# A minibinder interface on a CYTH domain

Target, a CYTH domain-containing protein from Hyphomicrobiales: MRFEIERKFLVKDHSWRPSAISWRPLRDGLISQSEGSKVRVRIDDAAAWLTVKGKRLGIARPEYEYEIPIDDAENLIRNVCTGHLIEKTRHFVPHGADMWIVDTFHGRLEGLVWAEIELEDEGQTFARPNWLGDEVTGDPRFRHSTLLSLCETGTSPISLSEILSAGFSSHAEAGAPSCPGSQPSSKCENGRSGPRGTMPDGFRLLIE

Starting minibinder, 66 residues: MKFRSAAERDRWIARRMRRYARGILRAPSAGANRPRIRAVLRAKLESLMARYGPSPTGERMLRVLQ

Predicted structure:
């Protein structure tokens, strides 16, 4: 059984940025999401993926991910996916032996930032970086479909306050400030110009 | 977490490292930070083996990550 064991947090400030060692652009399209499952298409700078996630069991959920042809992913995004495309930059931020993911969002979600850590088991402990804010693991306000529903309204970027107040007529709670901005993406990440397999040796050695 | 055999542990550590490294190694900025990325991957692999036990595949990976 393939499981994703993940905890999600808001961030307090921008102080994670100097520690980021790598980043990648992501475009996520939602095919389907129900209470128990999610199917999405993801395109990064190098490949495309079809991801199926099952019902969350505590902080764990089944996850299956398959590389698919980029042309198929583009067609699925254009013709099958529902709602707005989610665009974000994923930053890899080490803290000791832990690798944090800090996602910065663009477009209709500009200014939204959150952190994730993938764990080996549910009882695993970790040191908290000083930039880490409140935990939002499993919070339905941060579901892909919820974000898309919020993007159906107006033209202004959707704020963290609007996400926190989703589905209620109360004032948004003052959450951690969003950390706007992203790593520069001026590298040749605009589509790969060479064969995708020209530098697979290090990655292949790890998977063998 | 408990493994039923040393072979199961070895396969699991290899699979965990593959998942851990995939996003990092394929990122556009990976080339500019390869020494730092290599050090982070080595540290993670050492942590997994310290926590979960010996792994022949993990030892081969450590040699590559030097």
């Amino acid at each position: 059984m393939r499981f994703e064991i993940e905890r999600k947090f808001l961030v307090k400030d921008h102080s994670w940025r100097p520690s980021a060692i790598s980043w990648r652009p992501l475009r996520d399209g939602l095919i389907s999401q129900s209470e128990g499952s999610k199917v999405r298409v993801r395109i990064d700078d190098a490949a495309a993926w079809l991801t199926v996630k099952g019902k969350r069991l505590g902080i764990a959920r089944p996850e299956y991910e398959y590389e698919i042809p980029i042309d198929d992913a583009e067609n699925l995004i254009r013709n099958v996916c529902t709602g707005h495309l989610i665009e974000k930059t994923r930053h890899f931020v080490p803290h000791g032996a832990d690798m944090w993911i800090v996602d910065t969002f663009h477009g209709r979600l500009e200014g939204l930032v959150w952190a994730e850590i993938e764990l080996e088991d549910e009882g695993q402990t970790f040191a908290r970086p000083n930039w880490l804010g409140d935990e939002v693991t499993g919070d339905p306000r941060f579901r892909h479909s919820t974000l898309l529903s919020l993007c159906e309204t107006g033209t202004s970027p959707i704020s963290l306050s609007e996400i926190l107040s989703a589905g209620f007529s109360s004032h948004a709670e003052a959450g951690a400030p969003s950390c706007p901005g992203s790593q520069p993406s001026s590298k040749c990440e605009n589509g790969r110009s060479g064969p995708r397999g020209t530098m697979p040796d290090g990655f292949r050695l790890l998977i063998e | 977490m408990k493994f039923r055999s040393a072979a199961e542990r070895d396969r699991w550590i290899a699979r965990r490292m593959r998942r851990y490294a995939r996003g990092i190694l394929r990122a556009p900025s990976a080339g500019a930070n390869r020494p730092r990325i290599r050090a982070v991957l080595r540290a993670k692999l050492e942590s997994l083996m310290a926590r979960y036990g010996p792994s022949p595949t993990g030892e081969r990976m450590l040699r590559v990550l030097q």

The binder's three helices met a site with three main parts: a strand surface (target I21 to R24, F92, P94 and M99), an acidic patch (target E118, E120 and D121) and a hydrophobic C-terminal helix (target F203 to I207). All structures here were predicted, and every binding outcome was computed from them, not measured.

Each candidate was made from the best design so far and compared with it. Residues belong to the binder unless marked as the target's.

## The strand surface and its surroundings

With A27→I and T57→Y, predicted affinity held level. Position 27 lost its contact with target S22 and W23, while Y57 only grazed target F203. The binder shifted, and neither substitution was kept.

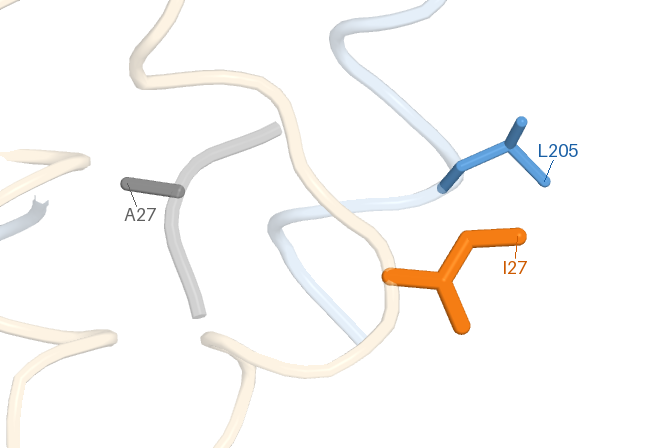
A27→I with target L205, the old binder overlaid on the new pose (old side chain gray, new orange, target residues blue). Only one of the repeated predictions is pictured each time, with dashes for its possible hydrogen bonds; only those that persist from model to model count as bonds in the text.

The modelled interface deteriorated with I37→T and L48→F. Smaller, polar T37 scarcely reached target I21, against which isoleucine had rested, whereas F48 still lay against target E120. Lost hydrophobic contact may explain the decline, although the pose also moved.

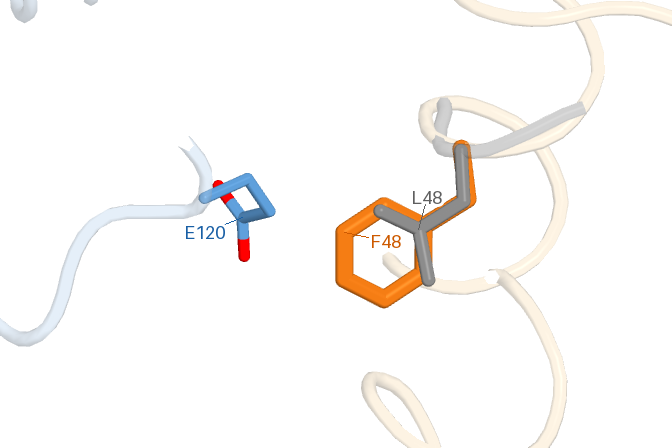
L48→F beside target E120.

R26→Q with S29→N left predicted affinity about the same. Asparagine preserved serine's hydrogen bond to the backbone of target W23, and position 26 remained peripheral, which plausibly made both substitutions tolerable.

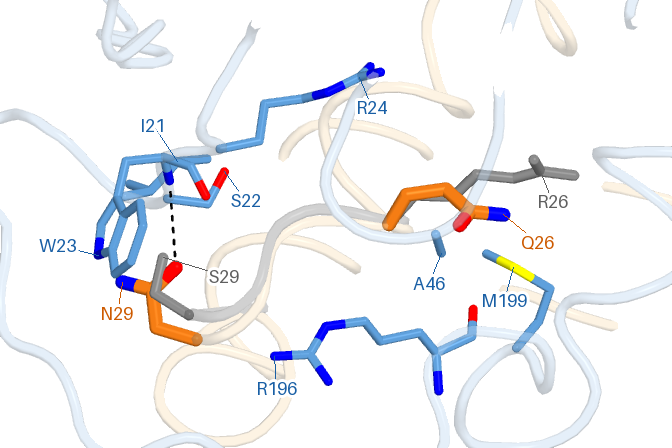
R26→Q and S29→N with target S22, W23, R24 and R196.

Pairing R18→H with I37→V made little difference to the modelled interface. In a shifted pose, position 18 exchanged target I207 for target G202 and F203, and valine maintained the hydrophobic contact with target I21.

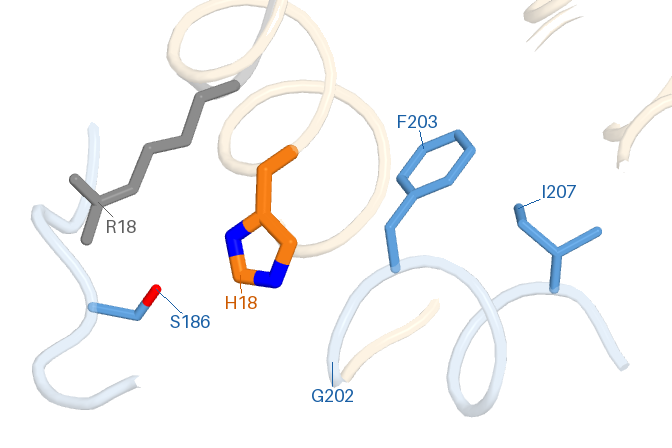
R18→H with target G202, F203 and I207.

When I37→V came with K44→Y, predicted affinity fell. The salt bridge from K44 to target E120 became a hydrogen bond, and V37 drew away from target I21 as the binder moved. Since valine had been tolerated in another pairing, the lost charge was the likelier cause. The starting sequence remained the best design so far.

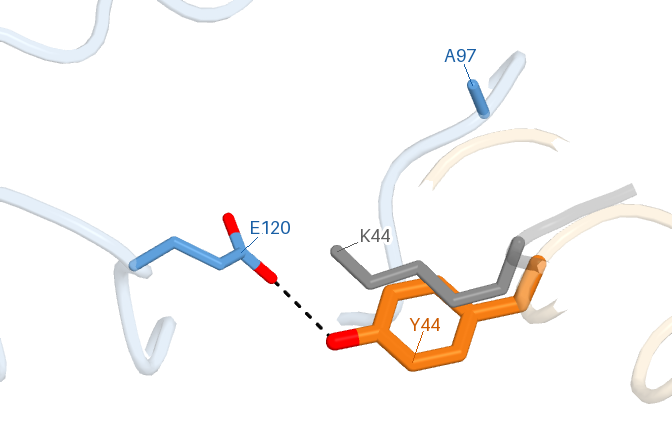
K44→Y with target A97 and E120.

## The C-terminal helix and the hydrophobic contacts

R34→Y and V64→G improved the modelled interface, and both were carried forward. R34 had lacked a stable partner, but tyrosine settled against target M199, P200 and F203, a nonpolar cluster suited to an aromatic ring. Glycine gave up valine's contact with target L205, while M17 and R18 gained contact with target L206. Neither substitution was tested alone.

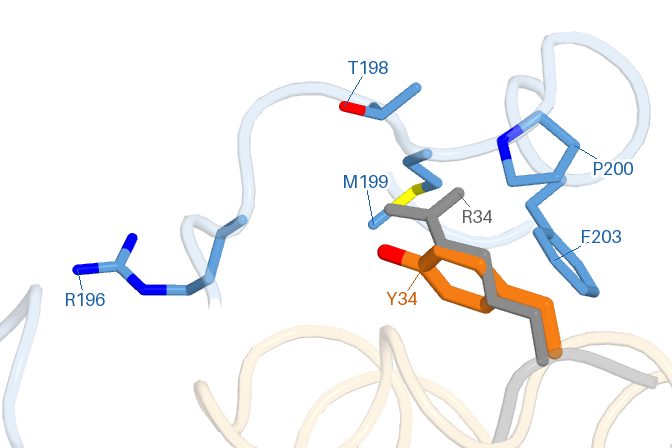
R34→Y with target M199, P200 and F203.

Predicted affinity fell sharply with Y34→W and Y52→S. Tryptophan still reached target M199 and F203, but S52 lost both the contact with target E120 and the hydrogen bond to target D121. That pointed to position 52, without excluding a cost from the larger ring at 34.

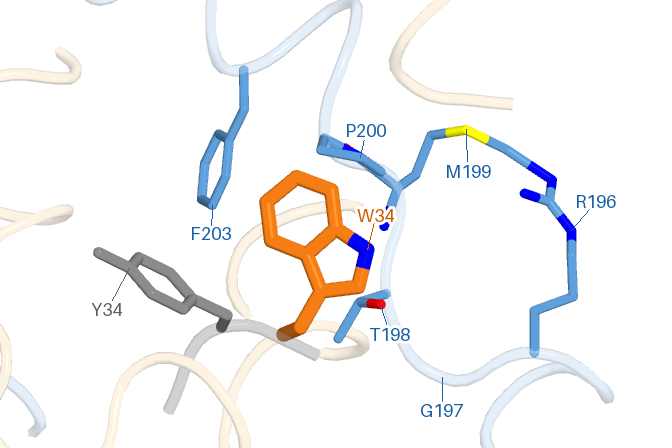
Y34→W with target T198, M199 and F203.

The candidate carrying I24→S and V40→R showed a large fall in predicted affinity. I24 had nestled against target F92 and M99, and V40 against target I21, P94 and M99. The variant could not be placed reliably, so its contacts were unknown, but a small polar group and a long charged one probably suited this oily surface poorly.

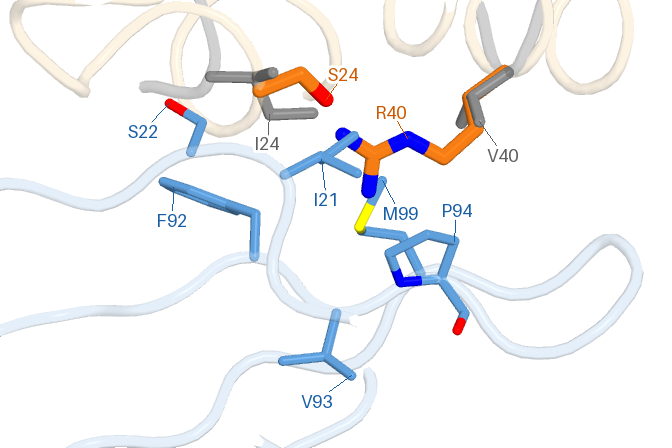
I24→S and V40→R overlaid on the earlier pose, with target I21, F92, P94 and M99.

After L25→Y and R26→H, predicted affinity was essentially unchanged. Y25 retained target F203 and I207 as neighbours and added target M199 and L206, while the backbone of H26 hydrogen-bonded to target R24. Y34 lost contact with target M199, perhaps offsetting these gains.

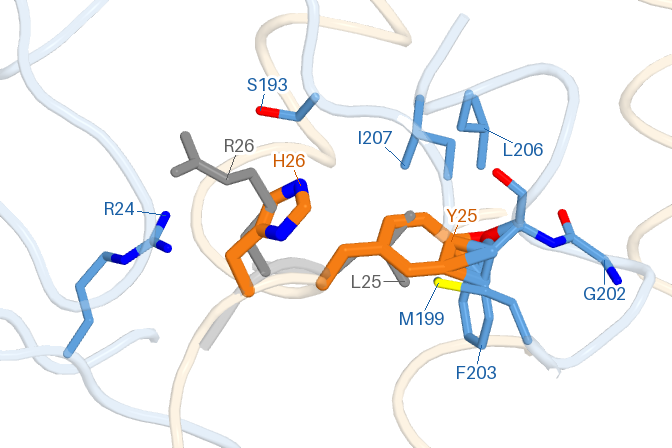
L25→Y and R26→H with target R24, M199, F203, L206 and I207.

P28→Y together with M61→Q made the modelled interface deteriorate. Position 28 left target D45 and merely brushed target S193 and P195. Q61 stayed against target L206 but traded nonpolar contact with target L205 for a hydrogen bond to its backbone, a bond that R18 lost. Either substitution could have been responsible.

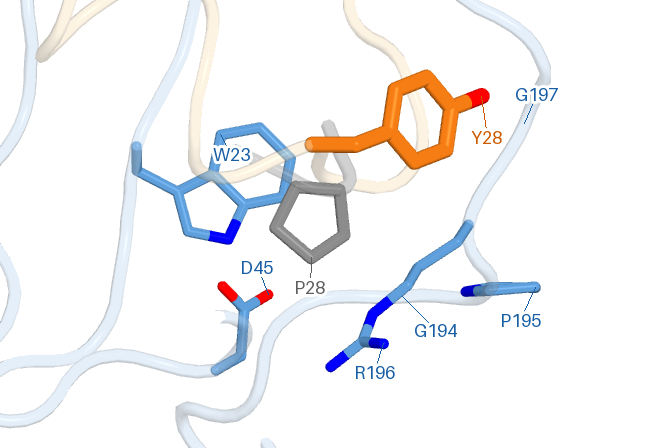
P28→Y with target W23, D45 and P195.

## The acidic patch and the interface rim

Predicted affinity rose with M1→P and G31→E, making this the best design so far. P1 lightly touched target D121 as well as target E120, which methionine had grazed. E31 just reached target R196, where glycine had lacked a partner. Charge attraction may have helped, but such faint contacts did not explain the gain.

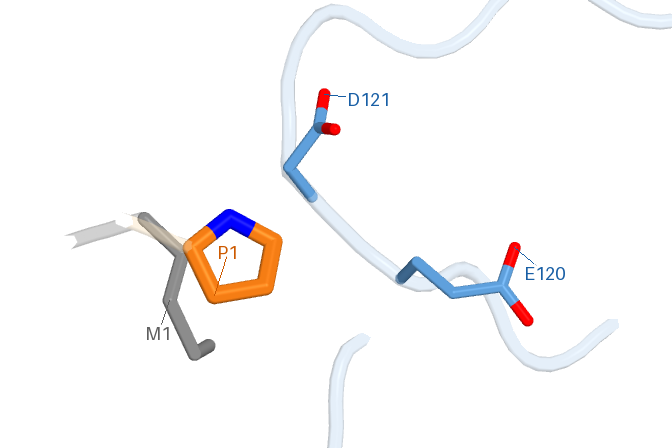
M1→P with target E120 and D121.

With M17→F and R51→L, the modelled interface deteriorated severely. Position 17 lost its contact with target L206, and L51 lay against target E120 in place of arginine's salt bridge to target D121. The pose changed, bringing the first helix against target R2 and F3. The rigid phenyl ring may have fitted poorly where flexible methionine had sat.

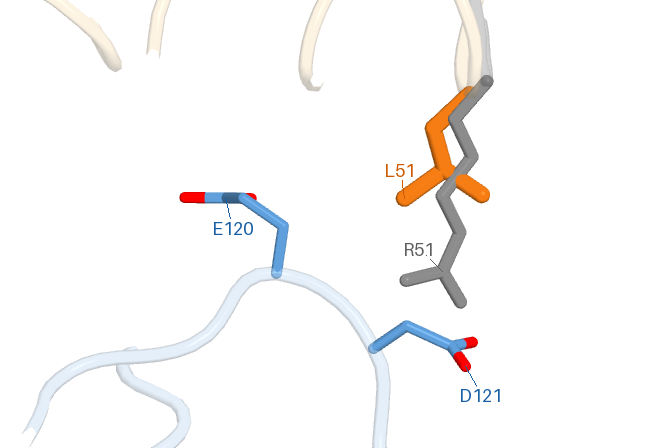
R51→L with target E120 and D121, the old binder overlaid on the new pose.

R51→V and L65→I had no appreciable effect on predicted affinity. I65 met target F203 and L206 as leucine had, while V51 lost the salt bridge to target D121. That bridge therefore seemed dispensable, and its loss alone was unlikely to explain the preceding candidate.

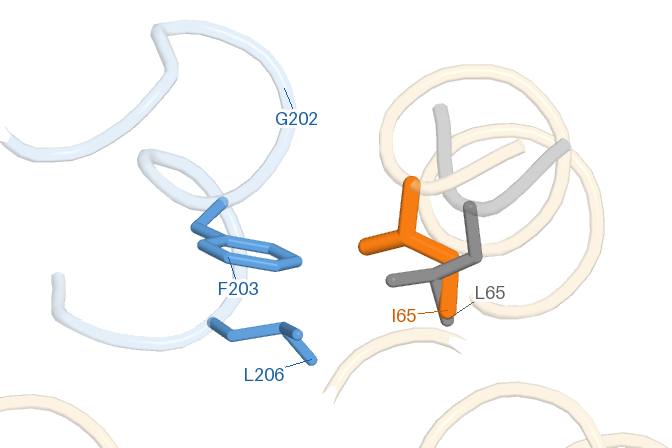
L65→I with target G202, F203 and L206.

Combining R16→Y with A27→R sent predicted affinity steeply down. Y16 hydrogen-bonded to target E120 but lacked arginine's salt bridge there and its bond to the backbone of target E118. R27 gained salt bridges to target D44 and D45, yet sat close to the positive target R24. Lost attraction and new repulsion may both have contributed.

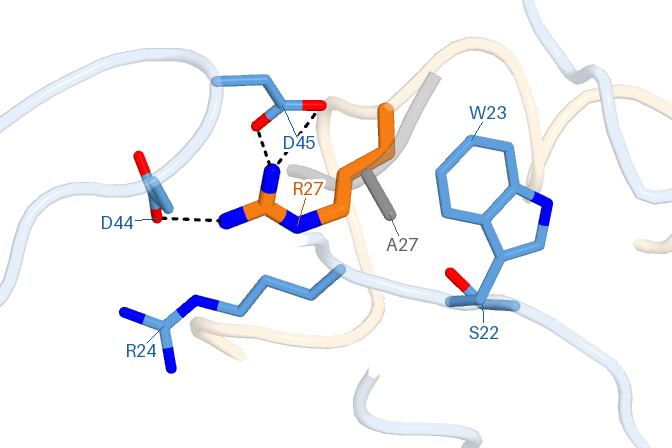
A27→R with target R24, D44 and D45.

## Across the helix and strand surfaces

The modelled interface deteriorated after R38→V and M61→W. V38 still touched target F203, and W61 added target G202 to methionine's partners, target L205 and L206. The contacts offered no clear explanation.

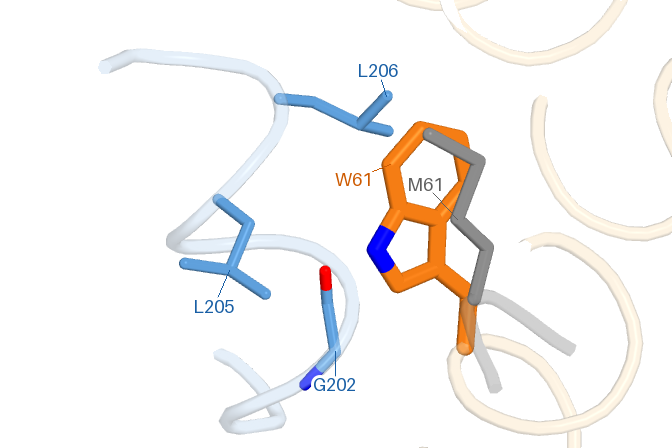
M61→W with target G202, L205 and L206.

For G23→D with G64→Q, predicted affinity stayed roughly constant. Both glycines had made only glancing contact. D23 formed a salt bridge with target R24 and touched target F92, while Q64 met target G202 and hydrogen-bonded to the backbone of target L205. The cost of stripping water from these polar groups may have cancelled the benefit.

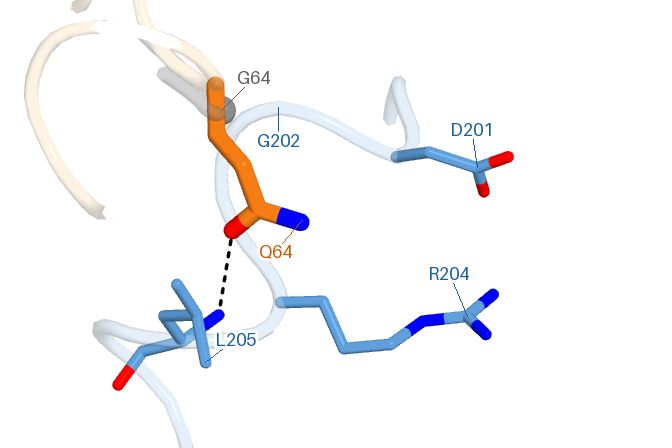
G64→Q with target G202 and L205.

Y20→L and V40→A improved the modelled interface greatly, and both were kept. The smaller side chains retained their partners, target M99 for L20 and target P94 for A40. Nearby, R36 gained a hydrogen bond to the backbone of target P18, and A43 reached target A97. Reduced bulk may have let the helices seat more closely, though the two effects could not be separated.

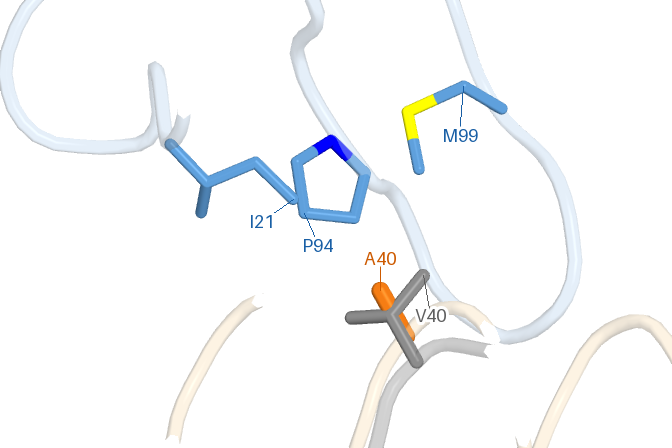
V40→A with target I21, P94 and M99.

With G23→Y and S29→V, predicted affinity fell. Y23 kept its backbone bond to target R24 and added contacts with target R90 and F92. V29 lost serine's hydrogen bond to the backbone of target W23, pairing its own backbone with target G197 instead, and R16 lost its bond to the backbone of target E118. These losses may have outweighed the additions.

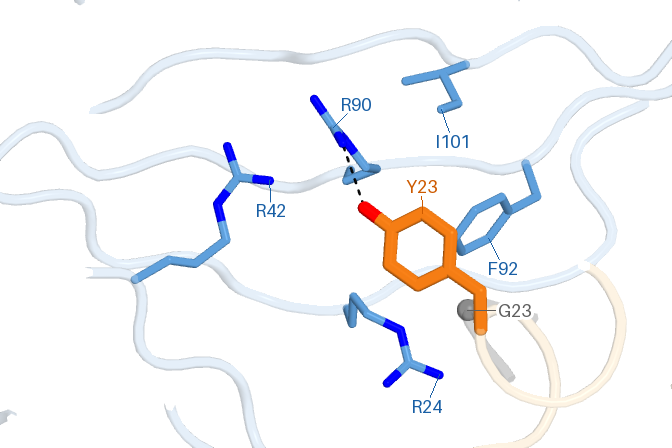
G23→Y with target R24, R90 and F92.

## The whole interface

The best design overall: PKFRSAAERDRWIARRMRRLARGILRAPSAEANYPRIRAALRAKLESLMARYGPSPTGERMLRGLQ

It carried M1→P, Y20→L, G31→E, R34→Y, V40→A and V64→G, and its predicted affinity was far above that of the start.

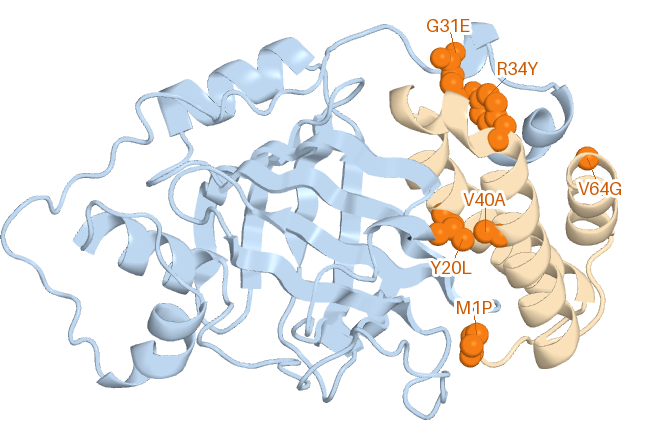
The final complex, with the target pale blue, the binder pale orange and the substituted side chains as orange spheres.

At the acidic patch, the predictions favored positive side chains at 16 and 44, facing target E120, and tyrosine at 52, bonding to target D121. The charge at 51 appeared optional.

On the strand surface, they favored hydrophobic side chains of modest size: L20, I24, I37 and A40 against target I21, F92, P94 and M99. Serine or asparagine at 29 supplied a hydrogen bond to the backbone of target W23. Around the target's C-terminal helix, they favored tyrosine at 34 beside target F203 and flexible methionines at 17 and 61 against target L206, with leucine or tyrosine acceptable at 25.

Because substitutions came in pairs, these preferences remained inferences. The predictions argued against polar residues on the hydrophobic strand surface, removing the charges at 16 and 44, and adding bulk merely to gain contacts.